# Editing a nanobody against archease

The nanobody in this run covered a patch of archease made of neighbouring strands and an adjoining loop, where a tryptophan and an isoleucine lay among polar and charged side chains. All structures and binding outcomes here were computed rather than measured.

Archease target: MYYLDHTADVQLHSWGDTLEEAFEQIVMAMFGYMTDIETVQPSTTIEVEAEGHDMLSLLYNFMDEWLYQFSAEMFFIPREMKVIHMDRVNYKIRSIGWGEQFDLDKHPQGTEVKAITYSAMQIHEDEKPQIFVIIDI

Starting nanobody: QVQLQESGGGLVQPGGSLRLSCIASGRTSDISWMGWFRQVPGKERTFVSGIIPLLDKPYYVNSVKGRFTISRDRAKNTVYLQMNSLKPEDTAVYYCAATLYSGTEKYWGQGTQVTVSS

Predicted structure:
């Protein structure tokens, strides 16, 4: 076992048939670091909105808003997620998550995600929508 | 608001089958999730099975996987729970539940008793 004092950075990579799916999957990958998603029942629904001033800041704020729902608000963990609207002109996004409140008796505690970073953040839309994000754990 | 009405409970021998139905009325287009919980006297309601209509995707607690099947009839706003290979530990009051996109509170039916005994 290796001890990390200032935490390792982890690079998340997502893709999809659409950019919306890649956004969904980068958030689900982040939550997959914090718990076992298969233990989460989709018995409650929340809606999360975010906006930015370009696509990178939109992505950052989207991930950060989802992290906030877990870290400070409801301790919500999504089992499933769907982006229902992405405005690429005004940089706004709306999403729905199906999940439940994190409960240590039910959900294994994984690695804490401390921050989303802009370091090496990439959004590729060309031949296959893909996203790379480094998170601080 | 959403109203839920269960039916299909009863007494059955171990290894038998029952099919529960839950009819939803009211603001059914706003339903984000529907499913089933069960409750043994003196304990909390626990998750059994659910379905996300938008994704048409079913979910099950491990103890019922392979024995129970959830399905939906969109036209009738009805969710079914087919319960096969029933065991005495499946004995409980079964409640239909739903959530709406606009909130986090669950709506509940009245409950239907399922009793599995020799």
């Amino acid at each position: 076992m290796y001890y990390l004092d200032h935490t390792a950075d982890v690079q998340l990579h997502s893709w999809g048939d659409t950019l919306e799916e890649a956004f969904e999957q980068i958030v689900m990958a982040m939550f997959g670091y914090m718990t076992d998603i298969e233990t989460v029942q989709p018995s409650t629904t929340i809606e999360v909105e975010a906006e930015g001033h370009d696509m990178l800041s939109l992505l950052y704020n989207f991930m950060d808003e989802w992290l906030y729902q877990f870290s400070a608000e409801m301790f919500f963990i999504p089992r499933e997620m769907k982006v229902i609207h992405m405005d690429r002109v005004n940089y706004k996004i709306r999403s729905i998550g199906w999940g439940e409140q994190f409960d240590l008796d039910k959900h294994p505690q994984g690695t804490e995600v401390k921050a989303i970073t802009y370091s090496a953040m990439q959004i590729h839309e060309d031949e296959k929508p893909q996203i790379f994000v480094i998170i601080d754990i | 608001q959403v109203q839920l009405q269960e039916s299909g409970g009863g007494l059955v021998q171990p290894g038998g089958s029952l099919r529960l139905s839950c009819i939803a009325s009211g603001r059914t287009s706003d339903i984000s999730w529907m499913g089933w919980f069960r409750q043994v006297p003196g304990k909390e309601r626990t998750f059994v099975s659910g379905i996300i209509p938008l994704l048409d995707k079913p979910y099950y607690v491990n103890s019922v996987k392979g024995r129970f099947t959830i399905s939906r009839d969109r036209a009738k706003n009805t969710v079914y729970l087919q319960m096969n290979s029933l065991k005495p530990e499946d004995t409980a009051v079964y409640y239909c539940a739903a959530t709406l996109y606009s909130g986090t509170e669950k709506y509940w039916g009245q409950g239907t008793q399922v009793t599995v005994s020799s």

Numbering runs sequentially along each chain, without an antibody scheme. Initially, the binder's CDR1 met target P42, S43, T45 and W98, while CDR2 gathered around target E80 and W98. Binder F47, in the framework, touched target Q41, and Y101 in CDR3 rested on target I96. Each variant was built on and compared with the current lead, at first the starting sequence.

## Y59W

The thing to know about Y59W is that it was predicted to weaken the interaction. In CDR2, the tyrosine lay against target P42, R79 and E80 and hydrogen-bonded to E80. Tryptophan kept the packing but lost the bond, suggesting that the hydroxyl mattered more than a larger ring.

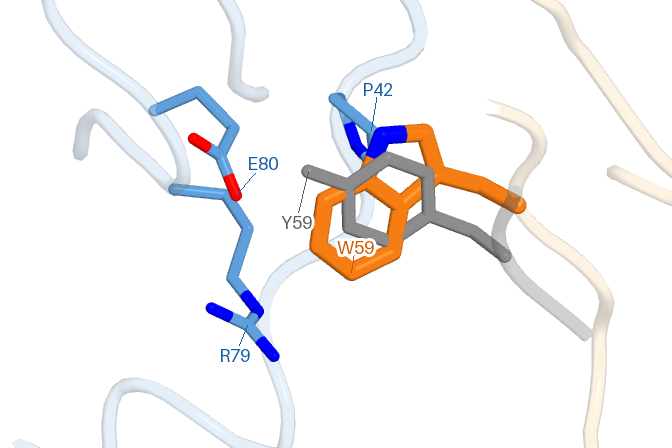
Y59W beside target P42, R79 and E80, with the old side chain gray, the new one orange and target residues blue. These views use one predicted model apiece and draw its polar contacts as dashes; the text goes by what most predictions agree on, which may be fewer bonds.

## S102A

The complex with the S102A variant was predicted to hold about as tightly as the current lead. Neither side chain at this CDR3 position made lasting contact with archease, so the hydroxyl apparently had little to contribute.

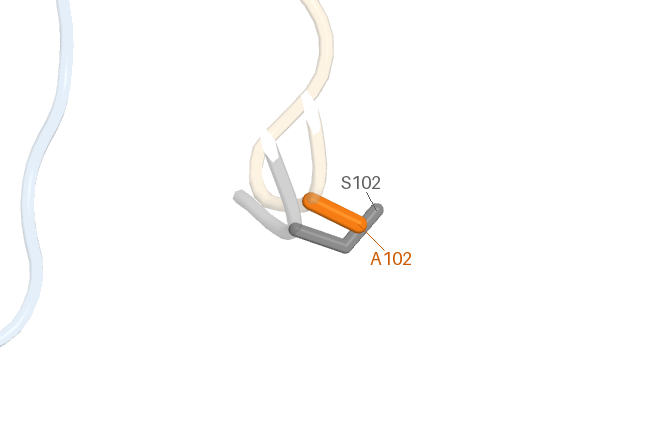
S102A, with no target residue close enough to draw.

## S32T+I52V+Y59A

After S32T+I52V+Y59A, the modelled interface was far less stable, and the binder could not be placed reliably. Previously, S32 in CDR1 had hydrogen-bonded to target T45 and, through backbone, to W98, while I52 in CDR2 had leaned on target E80 and W98. Shrinking I52 and removing the Y59 ring plausibly hollowed out the interface, though no single edit could be blamed.

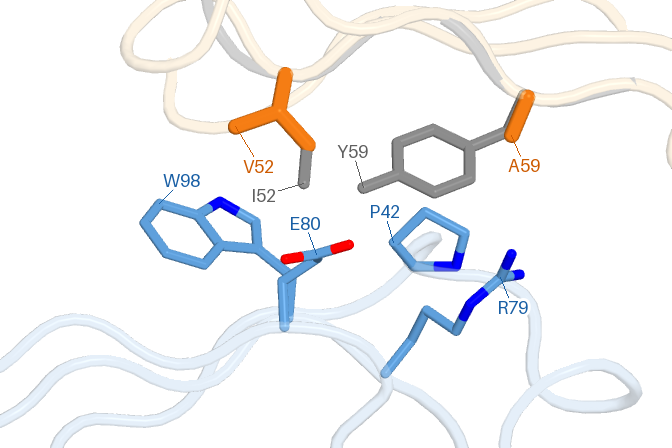
Y59A and I52V laid onto the earlier pose, with target P42, R79, E80 and W98.

## I52T

Introduced alone, I52T gave a severely compromised predicted affinity, with no dependable binding position. Threonine is branched like isoleucine but smaller and polar, so it probably made a poor substitute against target W98 and the aliphatic part of E80.

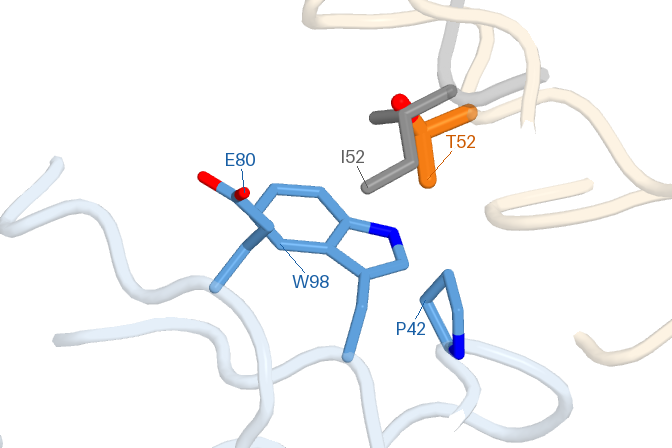
I52T with target P42, E80 and W98.

## S32F+I52T+L100Q

S32F+I52T+L100Q was predicted to weaken the interaction, and the binder shifted. F32 lay against target T44, T45 and W98 without the serine's hydrogen bonds. T52 left target W98, touching R79 and hydrogen-bonding to E80, while position 100 in CDR3 remained out of contact. Binder P53 and L54 gained contacts, but W33 lost its bond to the target P42 backbone. The new arrangement apparently did not repay these losses.

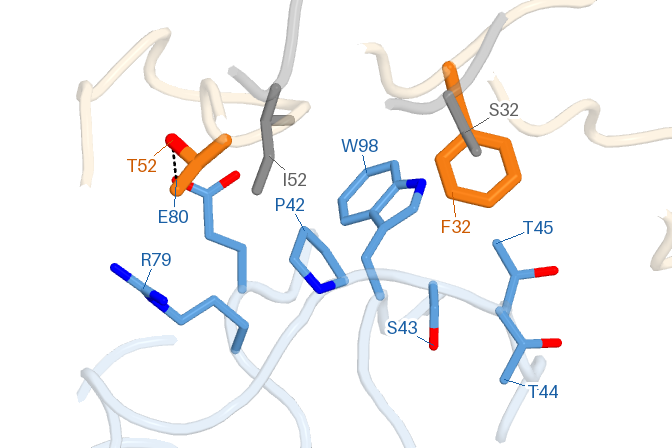
S32F and I52T, with the old binder laid onto the new pose, near target T45, R79, E80 and W98.

## I52L

The I52L variant was expected to bind less tightly than the current lead, and its placement was uncertain. Leucine matches isoleucine in size and hydrophobicity but branches farther from the backbone, so the space beside target E80 and W98 seemed sensitive to shape as well.

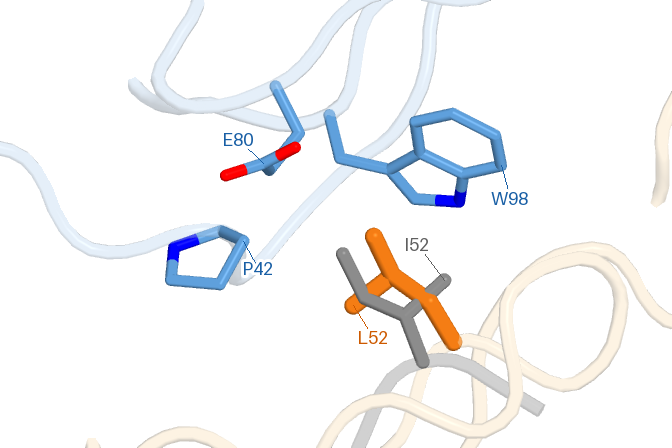
I52L with target P42, E80 and W98.

## P58T

With P58T, the computed interface was more stable, and this variant became the current lead. Neither residue at this CDR2 position held a contact with archease, and neighbouring binder K57 lost its packing against target E80, so the contacts did not explain the gain. Replacing a rigid proline may have let the backbone settle differently.

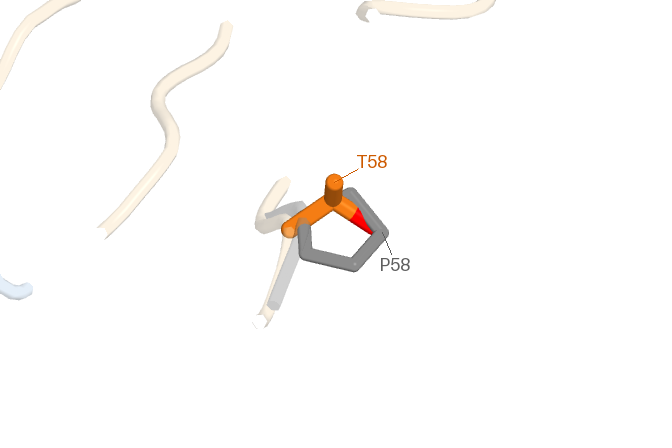
P58T, with no target residue within drawing range.

## L55D

L55D sharply reduced the predicted affinity and left the binder without a convincing placement. In the current lead, this CDR2 leucine covered target E80, K82 and W98. Aspartate might have paired with K82, but it removed nonpolar surface and would have brought a negative charge near E80, both likely costs.

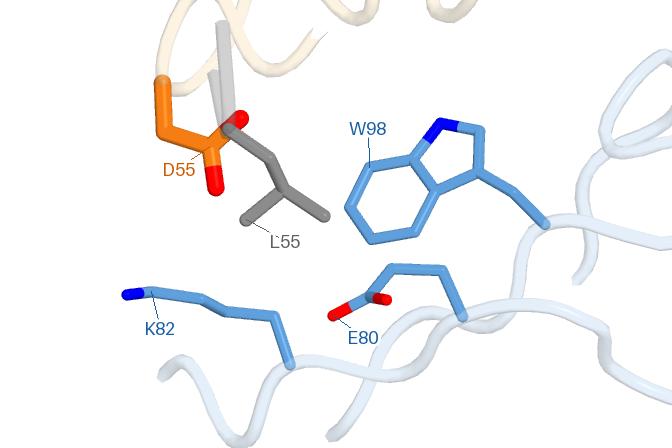
L55D with target E80, K82 and W98.

## D30G

D30G left the predicted interaction essentially unchanged. This CDR1 position had no persistent contact with archease before or after, which probably explained why the carboxylate was dispensable.

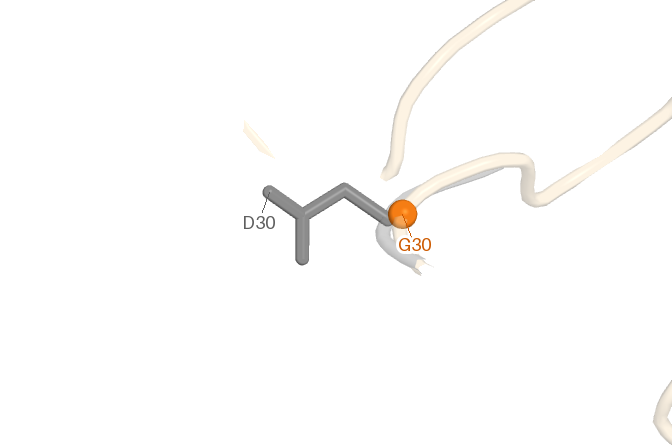
D30G, with no target residue near enough to show.

## T104L

The T104L complex was modelled as about as tight as the current lead. The CDR3 threonine had only grazed target T45, whereas leucine reached target M74. Binder T99 also switched its hydrogen bond from target T45 to the S43 backbone. The new hydrophobic contact brought no evident benefit, and the edit was not kept.

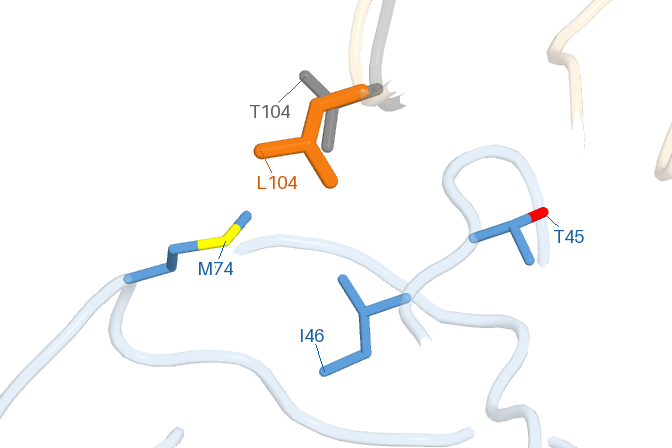
T104L with target T45, I46 and M74.

## W33F+G103P+E105S

The interface after W33F+G103P+E105S was predicted to be more stable, and all three edits entered the current lead. In CDR1, F33 preserved the packing against target P42 and S43, although it lacked the tryptophan's hydrogen bond to the P42 backbone. In CDR3, P103 gave up glycine's slight contact with target T45, and position 105 stayed clear of archease.

Nearby, binder Y101 gained contact with target W98, binder T104 bonded to the target T45 backbone, and binder T99 traded its bond to T45 for one to the S43 backbone. Binder K106 lost its packing against target S43 and its bond to T44. A better-seated CDR3 could account for the gain, but no variant separated the three edits.

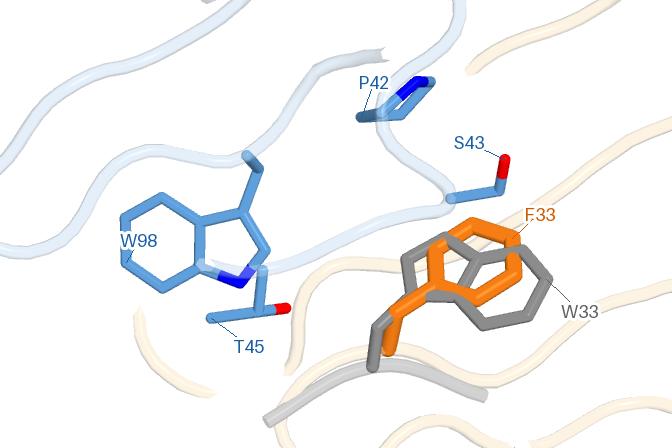
W33F with target P42, S43, T45 and W98.

## K106Q

K106Q improved the predicted affinity and was carried into the current lead. This CDR3 lysine had by then only brushed target S43 and T44, and glutamine brushed just S43. Such marginal contacts offered no clear explanation.

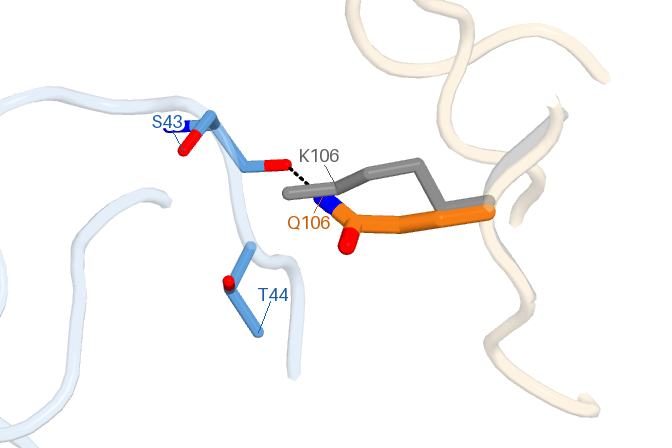
K106Q with target S43 and T44.

## S32R+F33L+Q106T

S32R+F33L+Q106T was predicted to weaken the interaction greatly, with a shift in the binder's position. R32 formed a salt bridge with target E47, touched I96 and kept the backbone bond to W98, but it lost T45 and approached the like-charged target R94. L33 exchanged target P42 for T44 and W98, and T106 made no lasting contact. Binder T99 lost its bond to the target S43 backbone, and binder Y101 left target T45 and I96. The salt bridge apparently could not offset this disruption, whichever edit caused it.

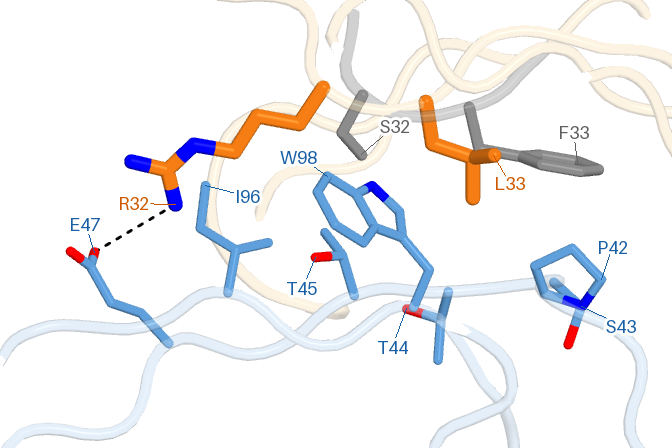
S32R and F33L with target P42, S43, T44, T45, E47, I96 and W98.

## I52T in a new background

On the updated sequence, the I52T variant was predicted to bind less tightly than the current lead. Isoleucine had touched target P42, E80 and W98, and threonine retained only P42 and W98. The penalty was milder than when this edit was first made alone, but again suggested that threonine underfilled the site.

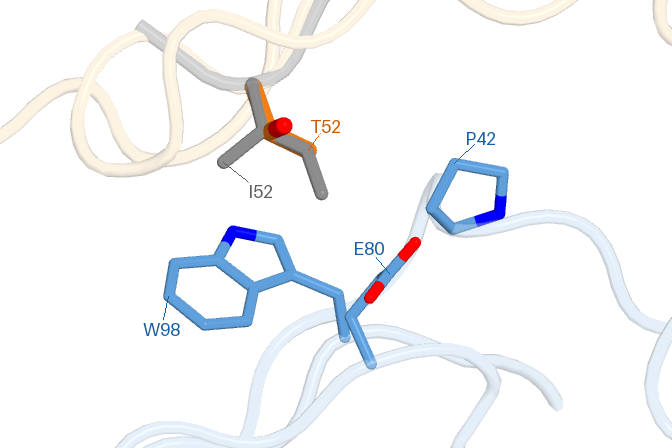
I52T with target P42, E80 and W98.

## L54N

After L54N, the modelled interface was much less stable. This CDR2 leucine had rested on target W98, which asparagine scarcely reached, and binder L55 also lost its hold on target K82 and W98. Small gains in CDR1 and CDR3 did not compensate. The two leucines probably worked together as a nonpolar cover for the indole ring.

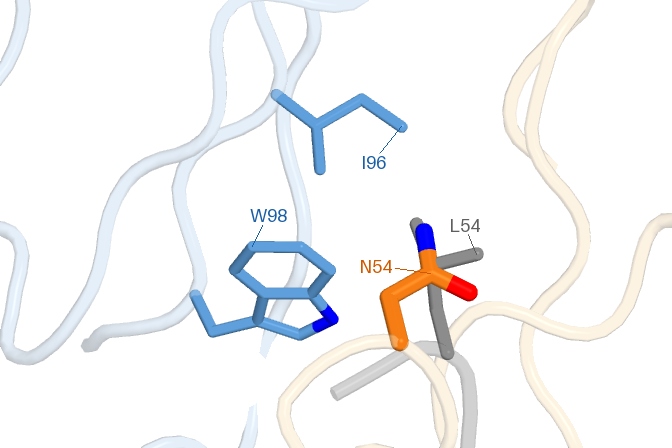
L54N with target I96 and W98.

## What archease wants from a binder

The best design was W33F+P58T+G103P+E105S+K106Q, with a confidently modelled interface and predicted binding far better than at the start.

Final nanobody: QVQLQESGGGLVQPGGSLRLSCIASGRTSDISFMGWFRQVPGKERTFVSGIIPLLDKTYYVNSVKGRFTISRDRAKNTVYLQMNSLKPEDTAVYYCAATLYSPTSQYWGQGTQVTVSS

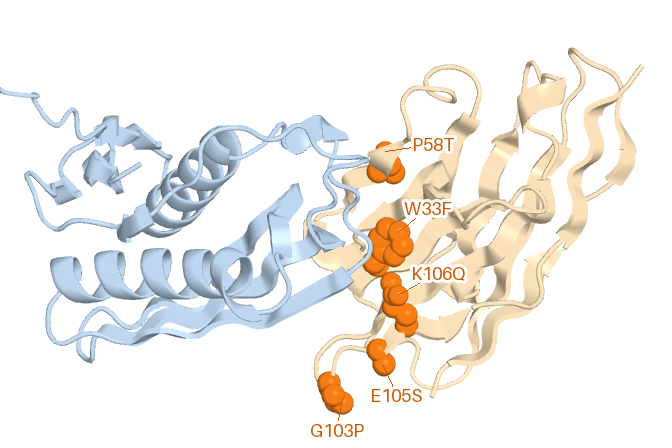
The final complex, with archease pale blue, the binder pale orange and side chains that differ from the start as orange spheres.

The predictions favored nonpolar side chains around target W98: isoleucine at binder position 52, leucines at 54 and 55, and the Y101 ring, which also reached target T45 and I96. Target E80 was best served by a hydrogen bond from binder Y59, alongside a salt bridge from K57. Binder F33, F37 and F47 covered the target's Q41–S43 loop, while small polar residues at binder positions 32, 99 and 104 supplied hydrogen bonds around target S43 and T45.

The predictions argued against polar replacements at binder positions 52, 54 and 55, reshaping I52 or losing the Y59 hydroxyl. Bulky residues at 32 also fared poorly, though only in combinations. The favored edits lay mostly at the margins of the interface and left the CDR2 core intact.